Nanobody mutations against a thioredoxin family protein

An aspartate near the start of a short helix formed the hub of this binding site, with several residues of the nanobody's CDR3 loop gathered around it. The target was a thioredoxin family protein, or possibly one domain of it, from the Bacteroidota/Chlorobiota group. All structures and binding effects described here were computed, and none was tested by experiment.

Target sequence: MRFGVIPDNADARMTAARPVLLEFSTGWCGSCQTVDAVIRAWAEQEGRYFDVVRIDAEAYPAVTKIHHVYSVPTLILFQSGVECWRHSGVLTVRELREALRPYSTGKQKS

Starting nanobody: QVQLQESGGGLVQAGGSLRLSCAASGNAFIIYARGWYRQAPGKEREFVAAINLRGNTLYADSVKGRFTISRDNAKNTVYLQMNSLKPEDTAVYYCASLLHNYWGQGTQVTVSS

In silico complex, binder last:
């Protein structure tokens, strides 16, 4: 788990053509742990097309608030600086795969 | 490498105004979101304001109504207009990307009595 650790180029990934999945989370959240497992399982087949950045919502309140994240876990997909999709709460691997499939081949849902 | 450069700080009397600028250079990409933080002597750094590419803004309660953040994408610059300044606004003001990968060196704002 890399909770609370932001990759050196995380800000650059927000505007990249390669889609980035942000997970807003906290370290003491049980449903966040469930979504972490969902993301890991999903990434085994789909991860090569996506970056994943996990954001501690308590350590990064400004980015959390400006994106209107009011609960954790919340997932937001960005591509080329555009929010393409979001989900709050627990979801299944199937739900995540279906939601993100349009972006896994380089296509952008507009 | 990406560099953030603040400017526009200085000494001003209470009730006055200053405009801070944060210019970004050395990046092949547009920084999605930038904000301002400030740190007074002996205090923790605190959030002031932020803006993203969509123009959404966020302000700390202590500056709402007095400070306005804006951006000029053609100049890759974010501005902080500070009006009705108070002595408690005295601090070093830092520009940063909102995931904190990039920080400026800071610019001093001093508000006298």
């Amino acid at each position: 788990m890399r909770f609370g650790v932001i990759p050196d180029n995380a800000d650059a990934r927000m505007t990249a053509a390669r889609p980035v999945l942000l997970e807003f989370s906290t370290g003491w959240c049980g449903s966040c742990q469930t979504v972490d497992a969902v993301i890991r399982a999903w990434a085994e087949q789909e991860g090569r097309y996506f970056d994943v950045v996990r954001i501690d919502a308590e350590a990064y309140p400004a980015v959390t608030k400006i994106h209107h994240v009011y609960s954790v876990p919340t997932l937001i997909l960005f591509q080329s600086g555009v929010e393409c999709w979001r989900h709050s709460g627990v979801l299944t691997v199937r739900e995540l795969r279906e939601a993100l499939r349009p972006y896994s081949t380089g296509k952008q849902k507009s | 490498q990406v560099q953030l450069q603040e400017s526009g700080g200085g000494l001003v009397q209470a009730g006055g105004s200053l405009r801070l600028s944060c210019a970004a250079s050395g990046n092949a990409f547009i920084i999605y979101a930038r904000g301002w933080y400030r740190q007074a002597p002996g205090k923790e750094r605190e959030f002031v304001a932020a803006i993203n590419l969509r123009g959404n803004t966020l302000y700390a309660d202590s500056v709402k109504g007095r400070f306005t953040i804006s951006r000029d994408n053609a100049k890759n610059t974010v501005y902080l207009q500070m009006n009705s300044l108070k002595p408690e606004d005295t601090a070093v003001y830092y520009c940063a990307s909102l995931l904190h990968n990039y920080w400026g060196q800071g610019t001093q704002v001093t508000v006298s009595s």

Residues are numbered sequentially along each chain, without an antibody numbering scheme. The aspartate was target D11. Nearby, CDR1 reached target A12, M14, T15, H67, F78 and G81, while CDR2 and framework residue F47 lay against the helix carrying target A62, K65 and I66. Each mutant was made from the current lead, initially the starting nanobody, and compared with it.

The first mutant carried S97→K in CDR3, where the serine touched target D11 and hydrogen-bonded to it. The mutation was predicted to impair binding severely, and no reliable bound structure emerged. Although lysine can pair with aspartate, its long chain probably could not fit where a small hydroxyl already reached.

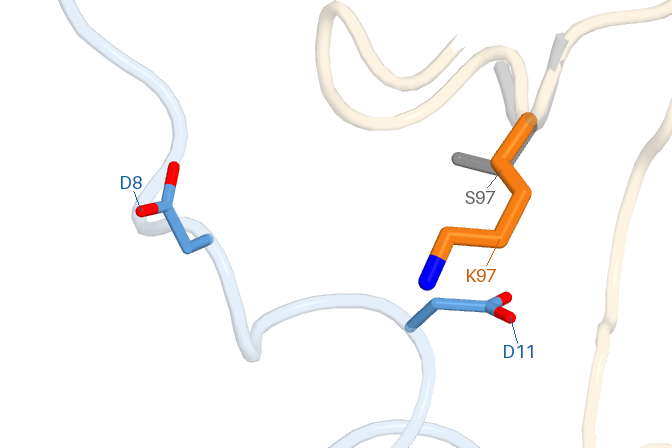
S97→K near target D8 and D11, with the old side chain in gray, the new one in orange and target residues in blue. Throughout, dashed lines are the polar contacts of just the one model drawn; only those that persist from model to model count as bonds in the text.

L98→K replaced a CDR3 leucine that rested on target V63. The modelled interface deteriorated sharply, leaving the nanobody's position uncertain. Burying a charge against a valine is costly, which may explain the result.

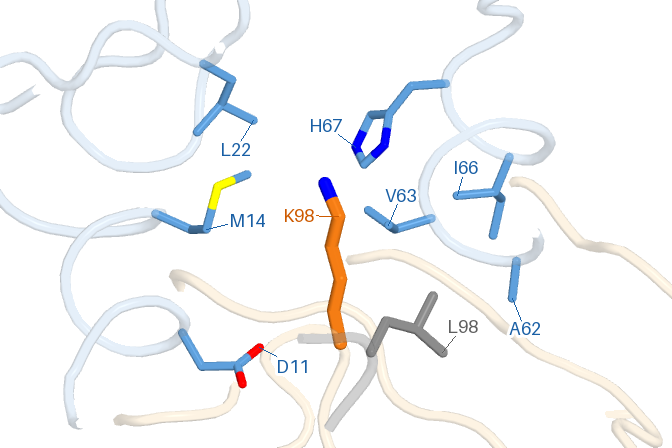
L98→K laid onto the earlier design's pose, with target residues including A62, V63 and I66.

In CDR2, L58→M changed a leucine that lay against target A62 and K65. This was predicted to destabilize the complex. Methionine kept the contact with K65 but lost A62, suggesting that a slender, flexible chain covered this helix less well.

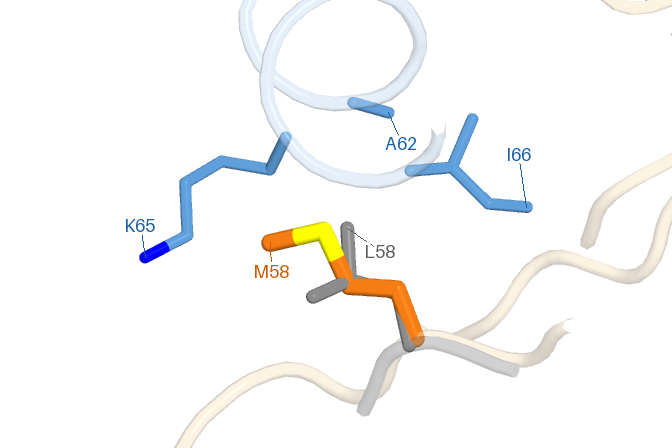
L58→M beside target A62, K65 and I66.

The next mutant combined A50→P in CDR2 with H100→R in CDR3. The alanine only grazed target I66, and the histidine leaned on target Y60. Together the mutations were predicted to improve binding. P50 now packed against I66, while R100 kept the Y60 contact, hydrogen-bonded to the backbone of target A59 and used its own backbone to bond to D11. Nanobody F47 also gained contacts with target P61 and K65. Fuller packing by proline and the longer reach of arginine were both plausible contributors, but their effects were not separated. This double mutant became the current lead.

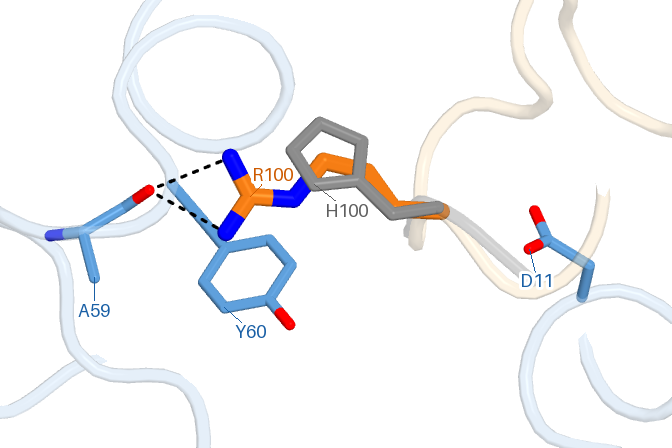
H100→R with target D11, A59 and Y60.

I30→V in CDR1 was paired with R100→P. The isoleucine touched target T15 and bonded to it through its backbone, and the arginine engaged target D11, A59 and Y60. A large loss of binding was predicted, with no dependable pose. Proline has neither a backbone NH nor a side chain able to donate hydrogen bonds, and valine offers less surface than isoleucine, so either could have been responsible.

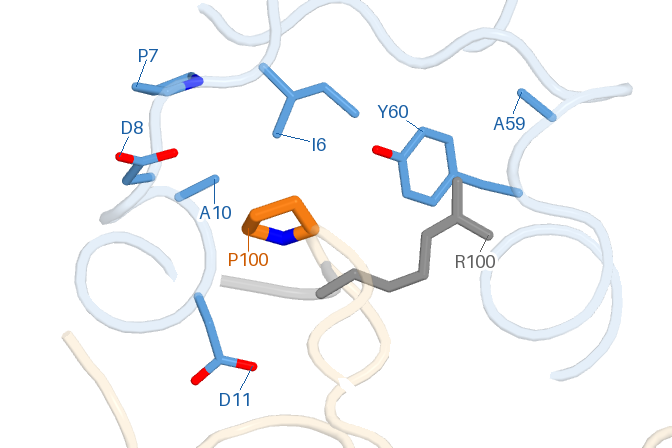
R100→P with target residues including D11, A59 and Y60.

Another mutant joined I30→T to P50→Q, altering the nanobody's contacts with target T15 and I66, respectively. The pair was predicted to destabilize the complex greatly, and the two proteins had no convincing arrangement. Both mutations put polar groups where hydrocarbon had packed, a possible cause that could not be assigned to one position.

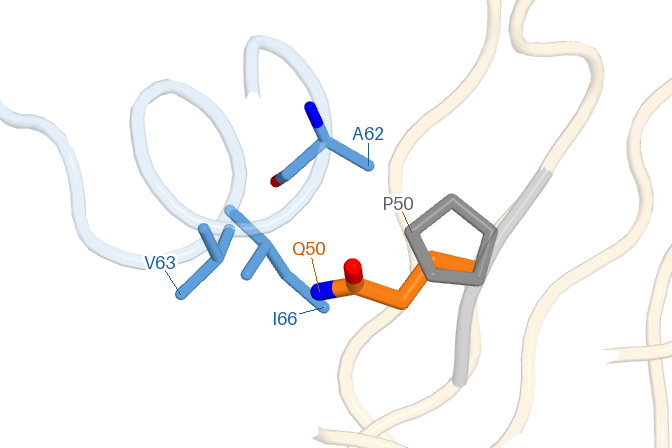
P50→Q laid onto the earlier design's pose, near target A62, V63 and I66.

I30→V, at the T15 contact, was also combined with N101→D in CDR3. The asparagine hydrogen-bonded to the backbone of target P7, D8, A10 and D11, packed against both aspartates and made a further bond to D11 through its own backbone. The modelled interface deteriorated badly, and no trustworthy pose remained. Aspartate lacks the amide NH₂ that can donate to backbone carbonyls, and it would bring negative charge close to two acidic residues. That was a likely penalty, although the valine may have contributed.

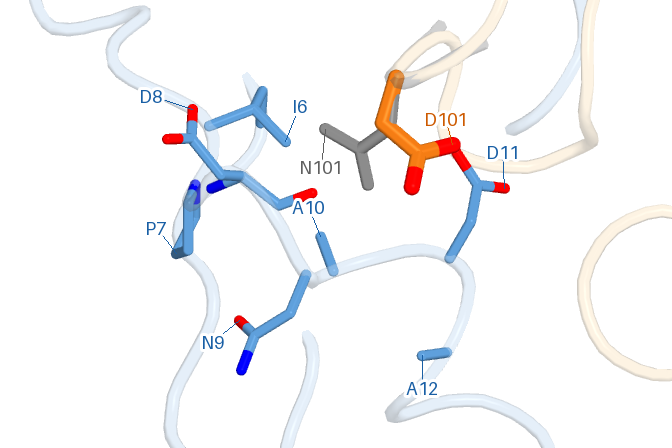
N101→D laid onto the earlier design's pose, beside the target stretch from I6 to A12.

Y32→V and N52→V came together. The CDR1 tyrosine touched target M14, T15, H67, F78 and G81 and hydrogen-bonded to H67, while the CDR2 asparagine sat against target I66. Predicted binding fell steeply, without a well-defined complex. Valine could hardly span the tyrosine's patch or replace its hydrogen bond, but the change at position 52 may have mattered too.

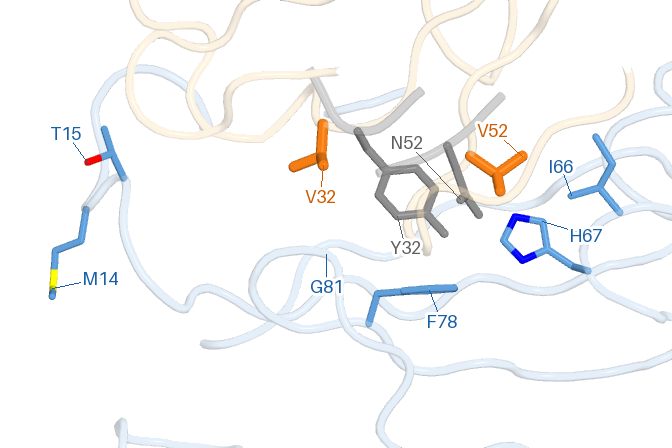
Y32→V and N52→V with target M14, T15, I66, H67, F78 and G81.

L53→R altered a CDR2 leucine that only brushed target T15. The mutation was predicted to impair binding heavily and gave no reliable placement of the nanobody. So light an original contact did not explain so large an effect.

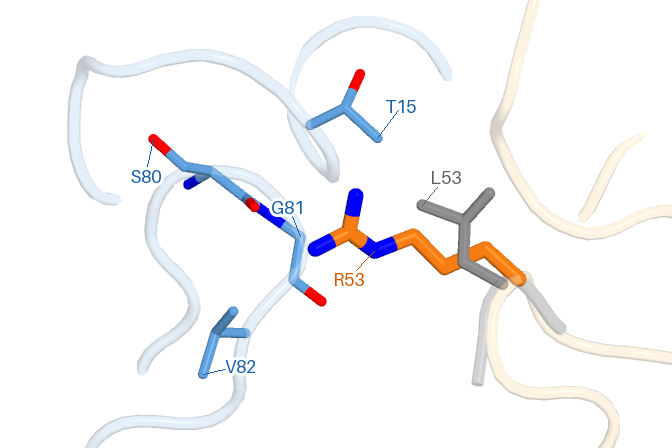
L53→R laid onto the earlier design's pose, near target T15, S80, G81 and V82.

The following mutant carried N56→M in CDR2 and L99→R in CDR3. The asparagine touched target I66. The leucine nestled among target A10, D11, M14, I55 and V63, with a backbone hydrogen bond to D11. In the model the complex was strongly destabilized, and its geometry became uncertain. A long, charged arginine seemed a poor match for the leucine's largely nonpolar pocket, though neither mutation was tried alone.

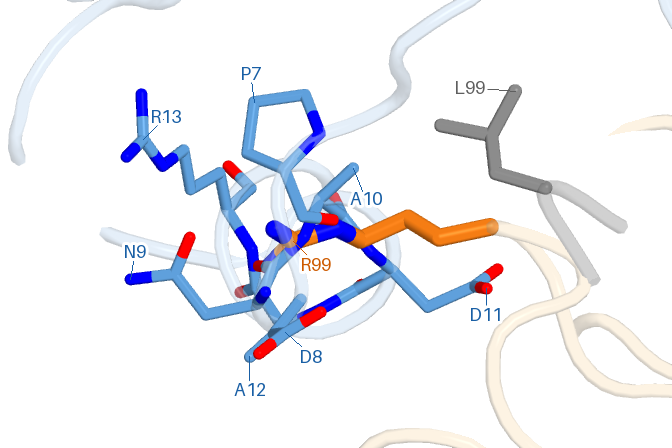
L99→R laid onto the earlier design's pose, beside the target stretch from P7 to R13.

I30→Q and N56→Y changed the nanobody residues resting on target T15 and I66, respectively. The modelled interface deteriorated greatly. Q30 preserved the backbone bond to T15 but no longer packed against it, and Y56 only skimmed I66. Nanobody F47 also lost target P61, and nanobody L58 lost I66. The larger side chains apparently loosened the fit, with the share of each unknown.

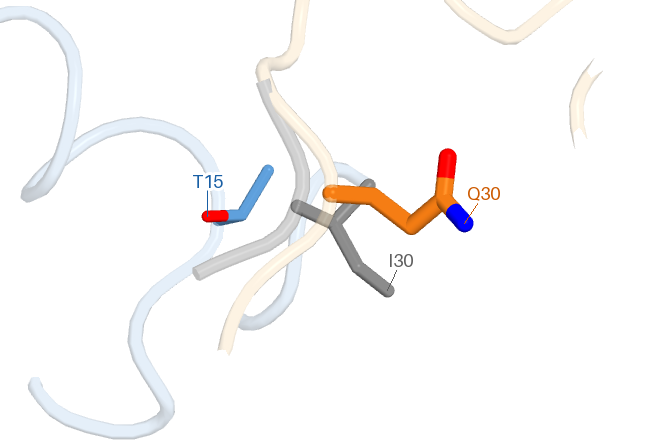
I30→Q beside target T15.

I30→S was then made by itself, again replacing the isoleucine that packed on target T15 and bonded to it through the backbone. It was predicted to weaken binding drastically, with no credible pose. Since serine retains the same backbone groups, the isoleucine side chain probably mattered for packing or for holding CDR1 in shape. This fitted the earlier mutants with valine, threonine and glutamine, all smaller or more polar.

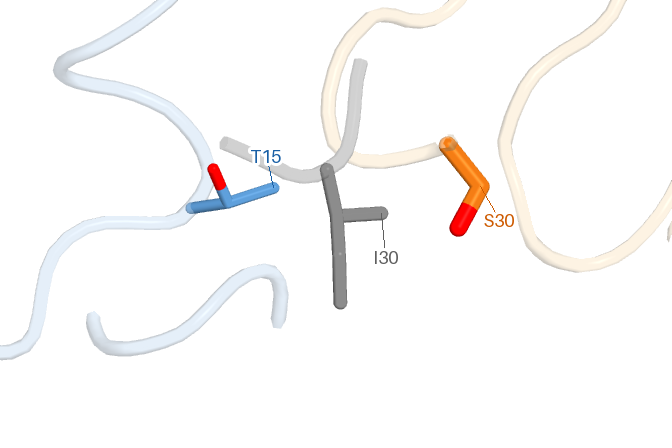
I30→S laid onto the earlier design's pose, beside target T15.

Y32→K was combined with R100→W. The tyrosine covered the patch around target M14, H67 and F78, and the arginine linked target D11, A59 and Y60. The prediction was a much less stable complex, for which no pose could be trusted. Lysine, like valine before it, lacked the broad ring, and tryptophan lacked arginine's flexible, charged reach. Either loss could have accounted for the outcome.

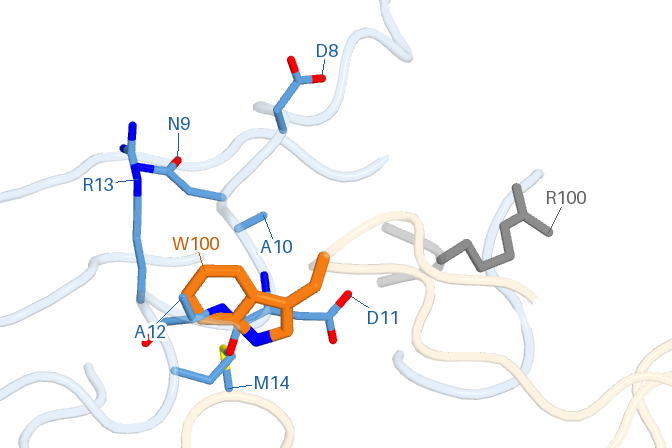
R100→W laid onto the earlier design's pose, beside the target stretch from D8 to M14.

L58→Y revisited the CDR2 leucine, which in the current lead touched target K65 and I66. The modelled interface improved. Tyrosine kept both contacts, and nanobody P50 gained target A62, while nanobody F47 gave up K65. A broad, rigid ring may have covered the helix surface better than leucine or the more flexible methionine, although the contacts changed too little to establish this. The mutant became the current lead, carrying P50, Y58 and R100.

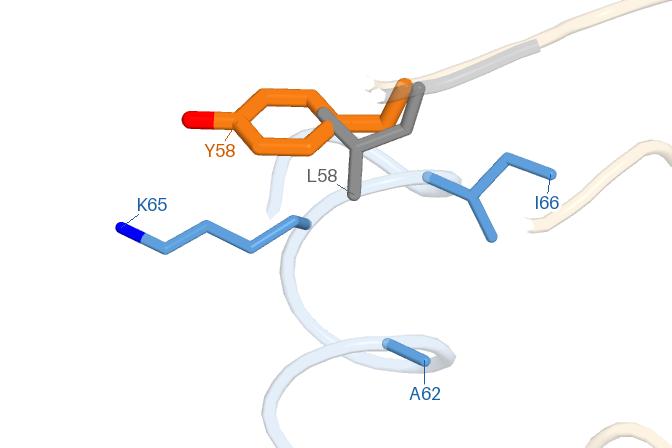
L58→Y beside target A62, K65 and I66.

N52→M replaced the CDR2 asparagine lying against target I66. A severe impairment of binding was predicted, and the nanobody had no dependable position. The single contact did not explain this, since methionine would ordinarily suit an isoleucine neighbor. Asparagine may have supported the loop's shape, which would also fit the earlier mutant containing valine here.

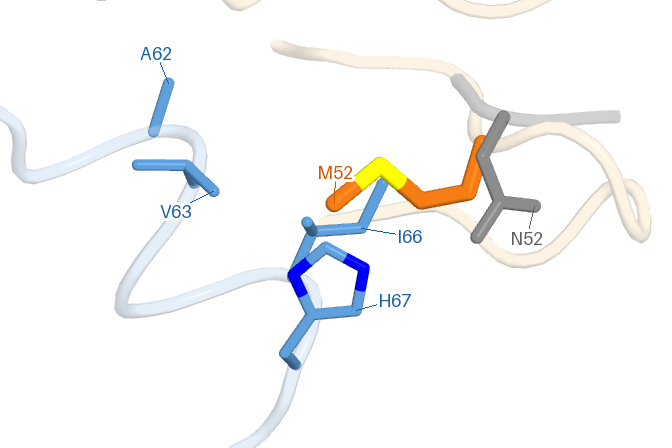
N52→M laid onto the earlier design's pose, near target A62, V63, I66 and H67.

Y102→L changed the CDR3 tyrosine that rested on target D11. This was predicted to destabilize the complex substantially. Leucine made no consistent contact with the target, and losses spread across the interface: nanobody I30 lost its bond to target T15, nanobody Y32 lost target F78, and nanobody L98 lost target I66. The ring probably helped to seat the whole nanobody.

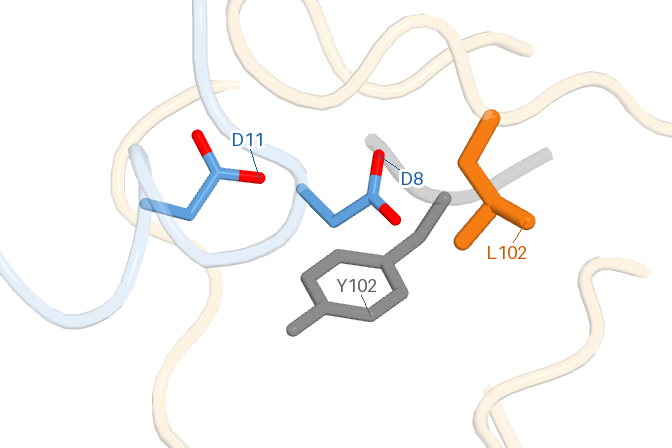
Y102→L near target D8 and D11.

The best design overall carried A50→P, L58→Y and H100→R. It was predicted to bind far better than the starting nanobody, and its interface was modelled with confidence.

Final nanobody: QVQLQESGGGLVQAGGSLRLSCAASGNAFIIYARGWYRQAPGKEREFVAPINLRGNTYYADSVKGRFTISRDNAKNTVYLQMNSLKPEDTAVYYCASLLRNYWGQGTQVTVSS

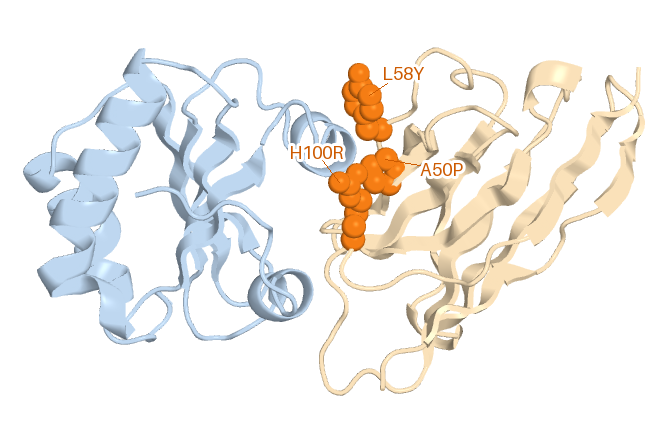
The whole final complex, with the target in pale blue, the nanobody in pale orange and the side chains that differ from the start as orange spheres.

For this target, the predictions favored a CDR3 closely fitted around D11, which was contacted by every nanobody residue from 97 to 102. That meant a small hydroxyl at 97, nonpolar leucines at 98 and 99 toward target V63 and M14, a long hydrogen-bond donor at 100, a neutral amide at 101 and an aromatic ring at 102. In CDR1 they favored isoleucine at 30 against target T15 and tyrosine at 32 reaching target H67 and F78. Along the helix from target A62 to I66, they favored proline at 50, asparagine at 52 and tyrosine at 58. Support for the choices at 32, 50, 99, 100 and 101 came from contacts and double mutants, so it was less direct.

The predictions argued against adding charge at nonpolar contacts, shrinking the side chain at 30, and removing the rings at 32 and 102. Even beside the acidic D11, a positive charge was no guarantee: arginine at 100 belonged to a favored mutant, while lysine at 97 was strongly disfavored.